Student: What surface does this minibinder cover on its target, Sjogrens syndrome scleroderma autoantigen 1 from Thermoprotei?

The target sequence is: MEAEVDPVKKMAELIKAGAVMLAETCPYPGCGLPLFRLKTGEVVCPVHGRVYLVKTEEEARAVKTSVSLAMTLDRIEERALMEMNAMLSERGEIDPTELIRWLEVVERVRRIKSVIASRPSSTK

The starting binder, 63 residues long, is: QSFFEAHLAELARQGIPARVITRPADPDLRTIEFRHRGRRYRVYFFEDPDGSSPEILMAYALN

This is the structural model for those sequences.
Amino acid sequence: MEAEVDPVKKMAELIKAGAVMLAETCPYPGCGLPLFRLKTGEVVCPVHGRVYLVKTEEEARAVKTSVSLAMTLDRIEERALMEMNAMLSERGEIDPTELIRWLEVVERVRRIKSVIASRPSSTK
Amino acid sequence: QSFFEAHLAELARQGIPARVITRPADPDLRTIEFRHRGRRYRVYFFEDPDGSSPEILMAYALN
């Protein structure tokens, strides 16, 4: 069983990292903890993780699209790493063409993830 | 229980009236509107596309 998160410790860690406490609170049922804005601009609950604050339905759909992309990219990277690890664990020759293709996948995924993380395009 | 249903249950437990909005063109998106302590809230819920657990994108619309 996973250990329970200590909200006070998490909030202290966030404050020490430069996060700013917001007036909004976590929407998870029964939580009610204050939300924090990280230096990256991301909003988090100390216990439940990333939360997105939006003002319009259009903005909400854009966030859904961005989140869905990020989650898919994570799964693609995990699969690619799994496949490459399996190749390395097998006895016999490694197919360099297949390995290179997986490396290209990882490179592209990481590049896209870097762009997503550095530019929250919700404003302007 | 889905996060959407849990949120409705909590609002009901607190006695906060809530309005559920669904859209025929986008059935994966459900919205709860409610007023609490003089603020209007709108929370958006999206279902997890792979079905293993709901993907919950929590978004608030403030007045």

Tutor: It covers a proline-bearing loop, a short strand and the helix that follows, which mixes nonpolar and charged side chains. All structures and binding outcomes here are computed predictions, not measurements. Each mutant is made by editing the best design so far and is compared with it.

Student: What happens with Phe34Tyr and Ala59Ile?

Tutor: In the binder's second strand, Phe34 has no steady contact, while Ala59 in the fourth grazes the target's Tyr52 and Val54. Computed binding goes up, and both edits stay. Ile59 packs against the target's Pro27, Val51 and Leu53 and pairs backbones with Tyr52, while Tyr34 brushes the same proline. Better nonpolar packing may help, though neither edit is isolated.

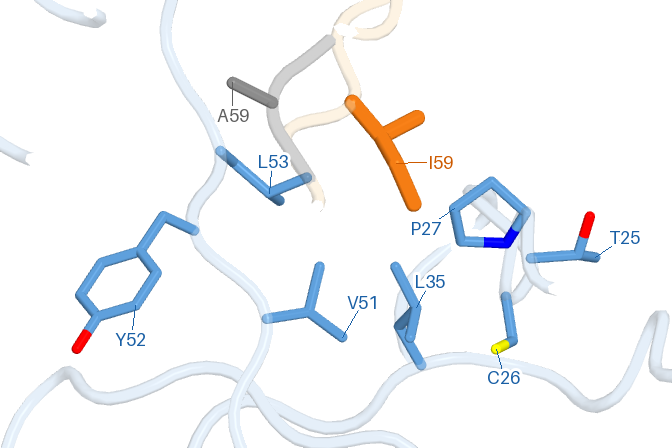
Ala59Ile is shown near target Pro27, Val51, Tyr52 and Leu53, with the old side chain gray, the new one orange and the target's residues blue. Here and below, any dashes link polar atoms that lie close in one sampled model; some don't hold up in repeat predictions, and the text doesn't count them.

Student: How about Ala6Leu with Tyr34Leu?

Tutor: Ala6, in the binder's helix, lightly touches target Pro29, as Tyr34 does target Pro27. This mutant ranks far lower and has no reliable placement on the target. Such light contacts do not explain so large a fall.

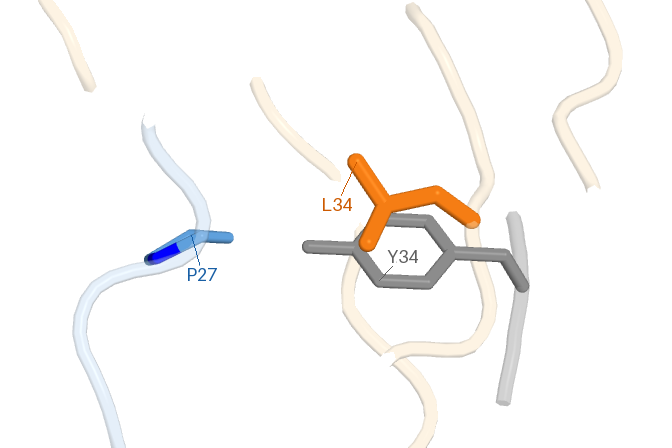
Tyr34Leu appears beside target Pro27.

Student: And Ala61Pro?

Tutor: Ala61 is a loop residue without a lasting contact. Computed binding goes down. Pro61 skims target Glu24 and Val54, while binder Leu29 and Phe46 lose packing against the target's helix. Proline's restricted backbone may disturb how the binder sits.

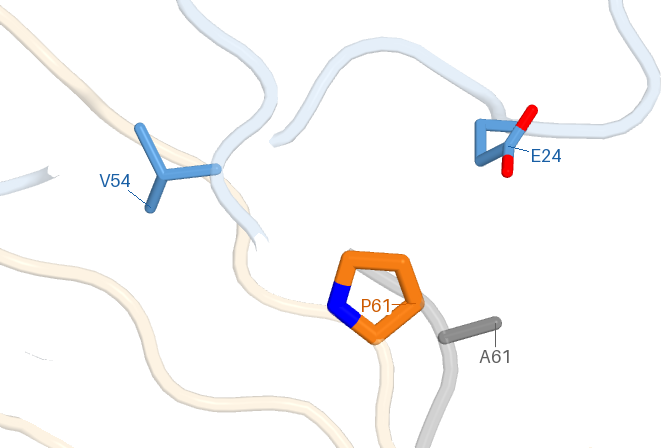
Ala61Pro is drawn with target Glu24 and Val54.

Student: What do Leu29Lys, Val43Glu and Ile59Phe do?

Tutor: All lie in strands. Leu29 rests on target Glu57, Val43 has no steady partner, and Ile59 meets target Pro27, Val51 and Leu53. Computed binding drops sharply, leaving the bound arrangement uncertain. New charges at nonpolar positions or crowding by the ring could be responsible.

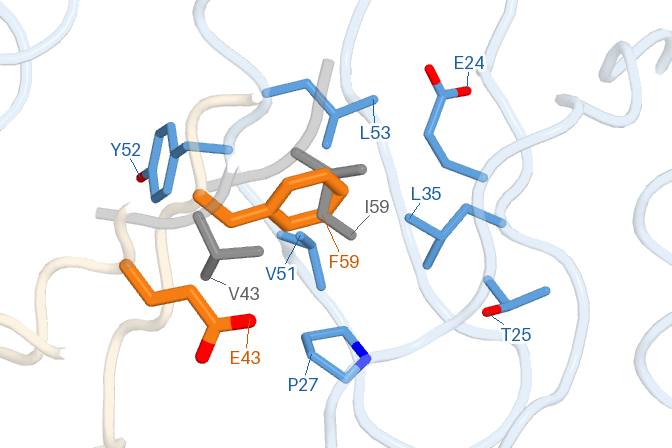
Ile59Phe and Val43Glu are shown with target Glu24, Pro27, Val51 and Leu53.

Student: What about Phe46Asp alone?

Tutor: Phe46, in the third strand, lies against Ala60, Arg61 and Lys64 of the target's helix. The mutant ranks far lower, with no dependable complex. Aspartate might seem suited to those positive charges, but their side chains also have long hydrocarbon stems, which probably favor the ring's broad nonpolar face.

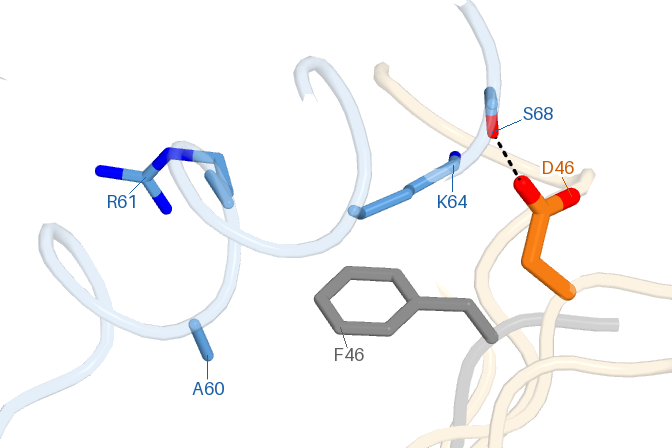
Phe46Asp faces target Ala60, Arg61, Lys64 and Ser68.

Student: How do Tyr44Asn and Leu57Trp fare?

Tutor: Tyr44, also in the third strand, covers target Val54, Glu57 and Ala60. Loop residue Leu57 contacts target Pro27 and pairs backbones with Tyr52. Computed binding falls steeply, and the binder cannot be placed with confidence. Asparagine may cover too little, or tryptophan may need too much room.

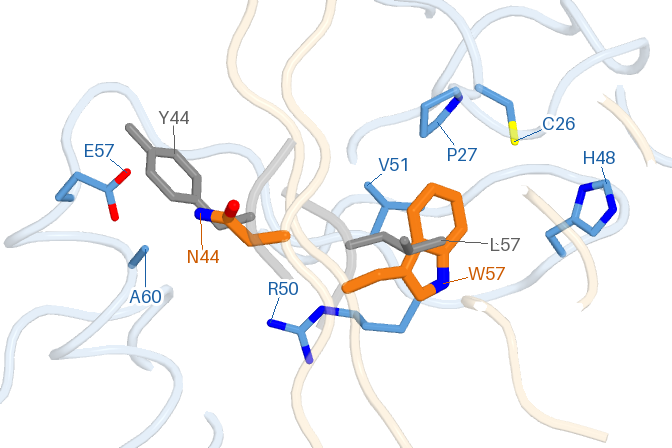
Leu57Trp and Tyr44Asn appear with target Pro27, Val51, Glu57 and Ala60.

Student: Suppose the edits are Arg39Trp, Pro54Ser and Tyr60Phe?

Tutor: Arg39 forms a salt bridge with target Glu24, Pro54 touches target Met71, and Tyr60 lies on target Val54 and Lys55. The combination ranks much lower, without a trustworthy placement. Losing the charge pair or loosening the binder's loop might contribute.

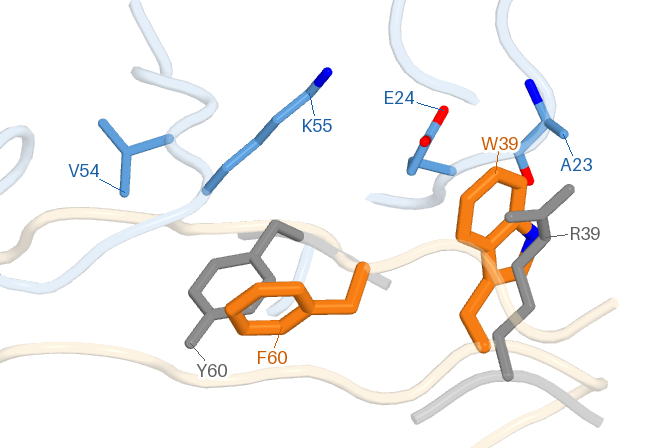
Tyr60Phe and Arg39Trp are laid onto the earlier design's pose, beside target Ala23, Glu24, Val54 and Lys55.

Student: And Glu10Ala, Tyr44Leu and Ile59Ala?

Tutor: Helix residue Glu10 leans on target Pro29. Tyr44 spans target Val54, Glu57 and Ala60, and Ile59 covers target Pro27, Val51 and Leu53. Computed binding goes far down, and no clear complex emerges. Trimming side chains at separate patches may remove too much contact at once, but no single edit can be blamed.

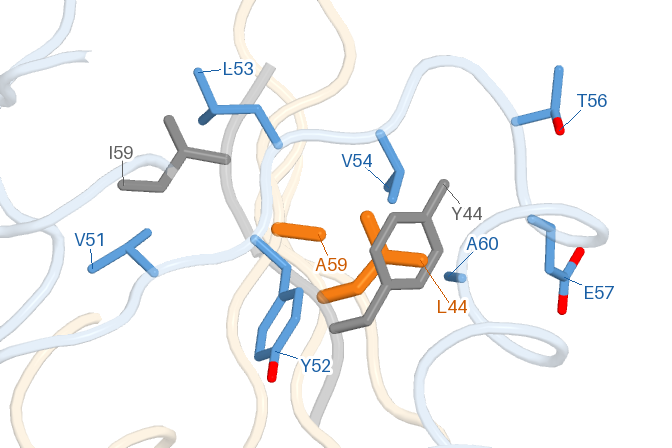
Ile59Ala and Tyr44Leu are drawn with target Val51, Leu53, Val54 and Ala60.

Student: What follows from Leu29Val with Pro54Asp?

Tutor: Leu29 sits against target Glu57, and loop residue Pro54 against target Met71. The mutant ranks lower. Val29 only grazes target Arg61, Asp54 has no steady contact, and the binder shifts. Binder Asp48 gains a salt bridge to target Arg75, apparently too little to repay the lost packing.

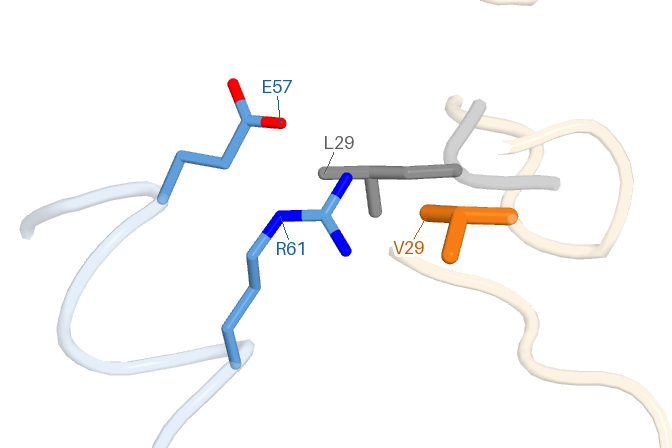
Leu29Val is shown near target Glu57 and Arg61.

Student: How about Ala6Glu, Tyr44Gly and Phe46Glu?

Tutor: Ala6 brushes target Pro29, while Tyr44 and Phe46 cover the target's helix from Glu57 to Lys64. There is a large drop in computed binding, and the binder's position is unresolved. Removing both rings probably strips away packing, consistent with Phe46Asp.

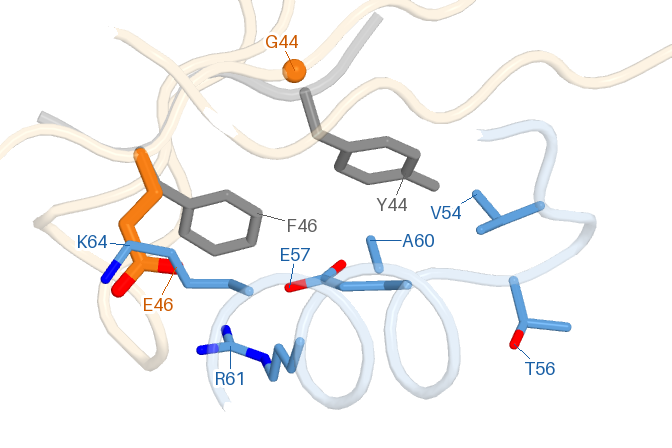
Phe46Glu and Tyr44Gly are overlaid on the earlier design's pose, with target Glu57, Ala60, Arg61 and Lys64.

Student: What of His7Leu, Tyr34Trp and Leu57Ile?

Tutor: His7, in the helix, hydrogen-bonds to the backbone of target Pro27 and touches the neighboring Tyr28 and Pro29. Binder Tyr34 skims that Pro27, while Leu57 presses on it and pairs with target Tyr52. Computed binding goes down. Leu7 and Ile57 keep only faint contacts, and Trp34 has no steady one. Lost hydrogen bonds and a looser fit on the target's loop are plausible causes.

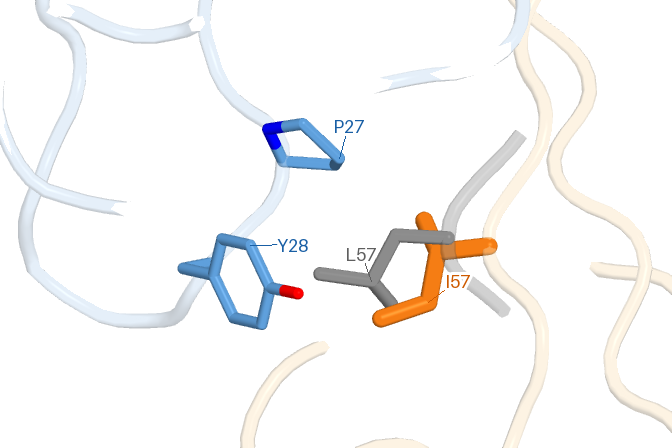
Leu57Ile appears beside target Pro27 and Tyr28.

Student: What does Tyr60Gln do?

Tutor: Tyr60, in the fourth strand, rests on target Val54 and Lys55. This mutant ranks higher and becomes the best design so far. Gln60 keeps both contacts and adds a hydrogen bond to the backbone of that lysine. Its flexible amide seems to suit the spot, despite some packing lost elsewhere.

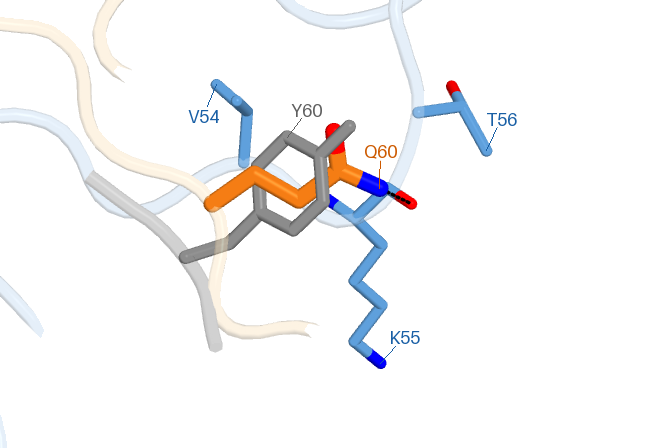
Tyr60Gln is drawn with target Val54, Lys55 and Thr56.

Student: And Ile59Ala by itself?

Tutor: Ile59 now contacts target Val51 and Leu53, with backbone hydrogen bonds to the target's Tyr52 and Val54. Computed binding goes down. Ala59 keeps those bonds and meets target Pro27, but gives up the side-chain packing on the strand, which likely matters in this design.

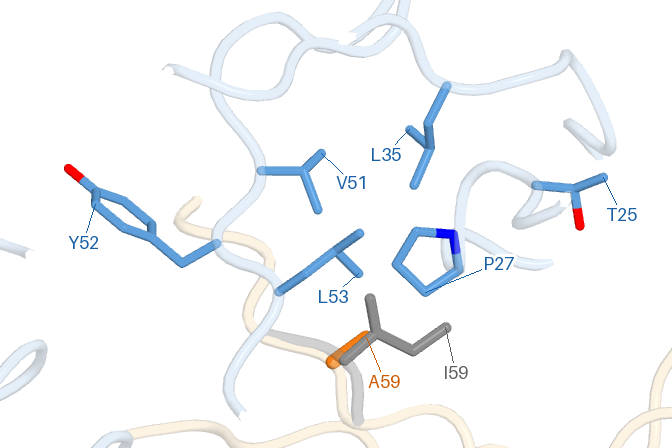
Ile59Ala is shown among target Pro27, Val51, Tyr52 and Leu53.

Student: What about His36Asp, Ile56Leu and Ile59Ala together?

Tutor: His36, in the second strand, has no steady contact. Loop residue Ile56 touches target Tyr52, Lys64 and Val67, and Ile59 sits as before. Computed binding goes up, so all three edits carry forward. Asp36 hydrogen-bonds to the backbone of target Gly30, Leu56 holds target Tyr52 and Val67, and Ala59 keeps the strand pairing. Binder Gln14 also gains a bond to the backbone of target Pro29. Since Ile59Ala alone ranks lower, the gain presumably depends on one or both of its companions.

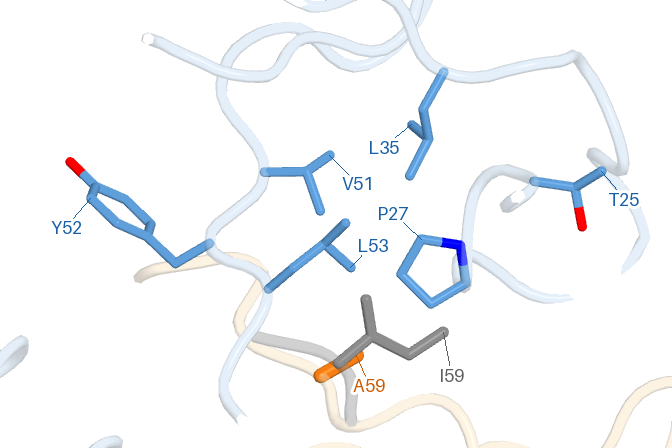
Ile59Ala appears with target Thr25, Pro27, Val51 and Leu53.

Student: How do Tyr41Ile and Gln60Met compare?

Tutor: Tyr41, in the third strand, hydrogen-bonds to target Thr25 and lies on target Pro27. Gln60 bonds to the backbone of target Lys55. The pair ranks far lower. Ile41 merely brushes the proline, and Met60 packs along target Val54, Lys55 and Thr56. Both positions lose their hydrogen bonds, which nonpolar contact apparently cannot replace.

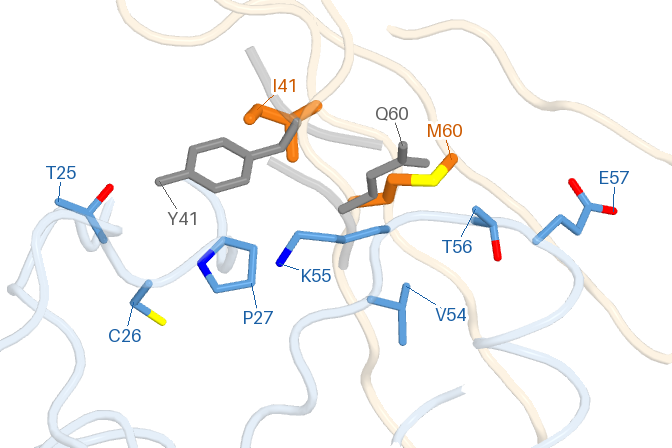
Gln60Met and Tyr41Ile are shown with target Thr25, Pro27, Val54 and Lys55.

Student: And Tyr41Gln with Leu57Gln?

Tutor: Tyr41 holds target Thr25 and Pro27, while Leu57 nestles against target Pro27 and Val51 and pairs with Tyr52. Computed binding goes down. Gln41 only grazes the old partners, and Gln57 just reaches target Tyr52. Polar amides probably cover the proline poorly.

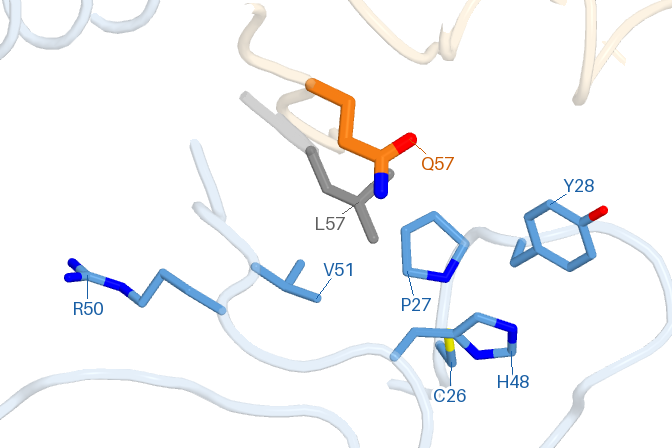
Leu57Gln is drawn near target Pro27, Tyr28 and Val51.

Student: What if Leu57Gln is the only edit?

Tutor: Leu57 starts with the same packing and backbone bond. The mutant ranks far lower. Gln57 again loses both, suggesting that this patch needs a nonpolar side chain. The contacts do not explain why the fall is smaller with Tyr41Gln present.

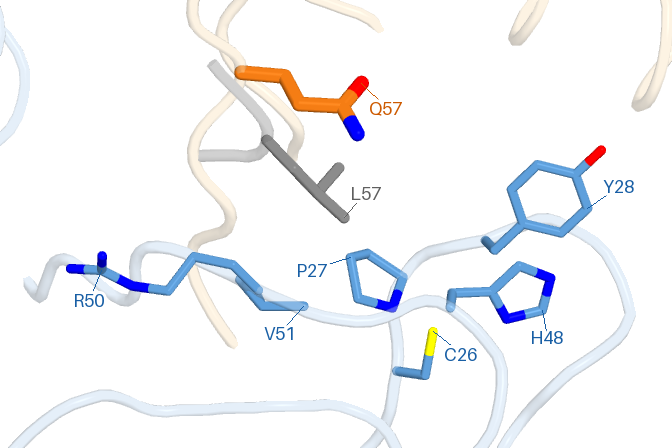
Leu57Gln appears among target Pro27, His48, Arg50 and Val51.

Student: What happens with Asp28Ile and Tyr44Leu?

Tutor: Loop residue Asp28 skims target Arg61, and Tyr44 covers target Val54, Glu57 and Ala60. Computed binding rises, and both edits are kept. Ile28 has no steady contact and Leu44 only brushes target Val54 and Ala60, which hardly explains a gain. However, binder Asp48 gains a salt bridge to target Lys64, and binder Pro54 and Leu56 close against that lysine, so the benefit may be indirect.

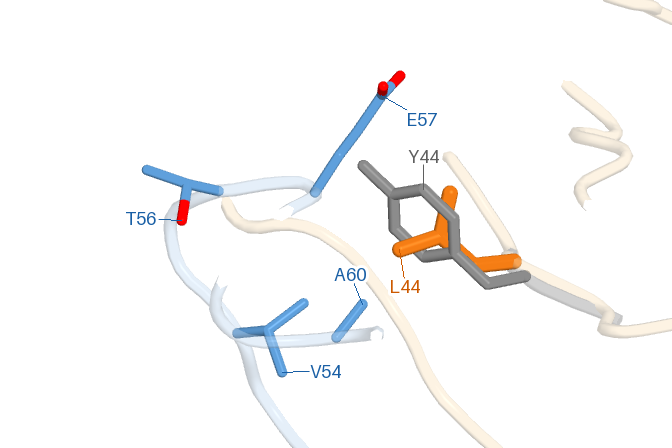
Tyr44Leu is shown beside target Val54, Thr56, Glu57 and Ala60.

Student: How about Leu56Ile with Ala59Trp?

Tutor: Leu56 contacts target Tyr52, Lys64 and Val67, while Ala59 touches target Pro27 and pairs with the target's strand. Computed binding goes down sharply, with no credible placement. Earlier designs accommodate Ile56, so crowding by tryptophan is the likelier cause, though it is not isolated.

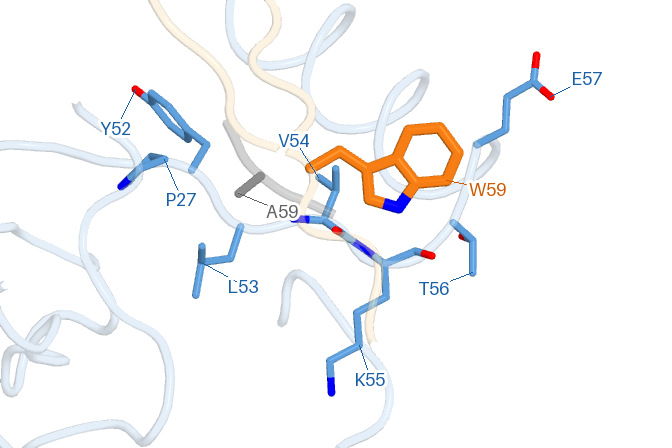
Ala59Trp is drawn with target Pro27, Tyr52, Leu53 and Val54.

Student: Which design is best overall?

Tutor: The one carrying Asp28Ile, Phe34Tyr, His36Asp, Tyr44Leu, Ile56Leu and Tyr60Gln, with position 59 back to alanine. It ranks far higher than the start, and its interface is predicted with confidence.

Its sequence is: QSFFEAHLAELARQGIPARVITRPADPILRTIEYRDRGRRYRVLFFEDPDGSSPELLMAQALN

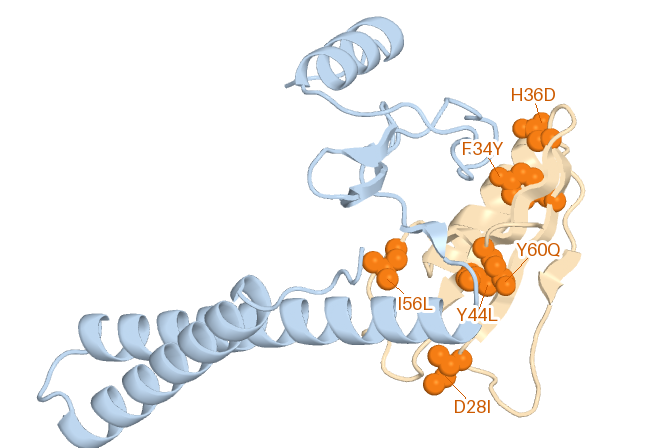
The whole final complex shows the target in pale blue and the binder in pale orange, with side chains that differ from the start as orange spheres.

Student: So what does this target want from a binder?

Tutor: The predictions favor backbone pairing between binder positions 57, 59 and 61 and the target's Tyr52 and Val54, flanked by nonpolar packing. That means leucine at 57 against target Pro27 and Val51, phenylalanine at 46 against the target's helix, and binder Pro54 and Leu56 around target Lys64 and Val67.

They also favor well-placed polar groups: binder Gln60 reaching the backbone of target Lys55, and Tyr41 bonding to target Thr25. Salt bridges to the target's Glu57, Arg61 and Lys64 accompany these in the best model.

They disfavor polar replacements at binder positions 46 and 57, proline at 61, and probably aromatic bulk at 59. Alanine or isoleucine can serve at 59, and leucine or tyrosine at 44, but each choice needs judging alongside the edits that come with it.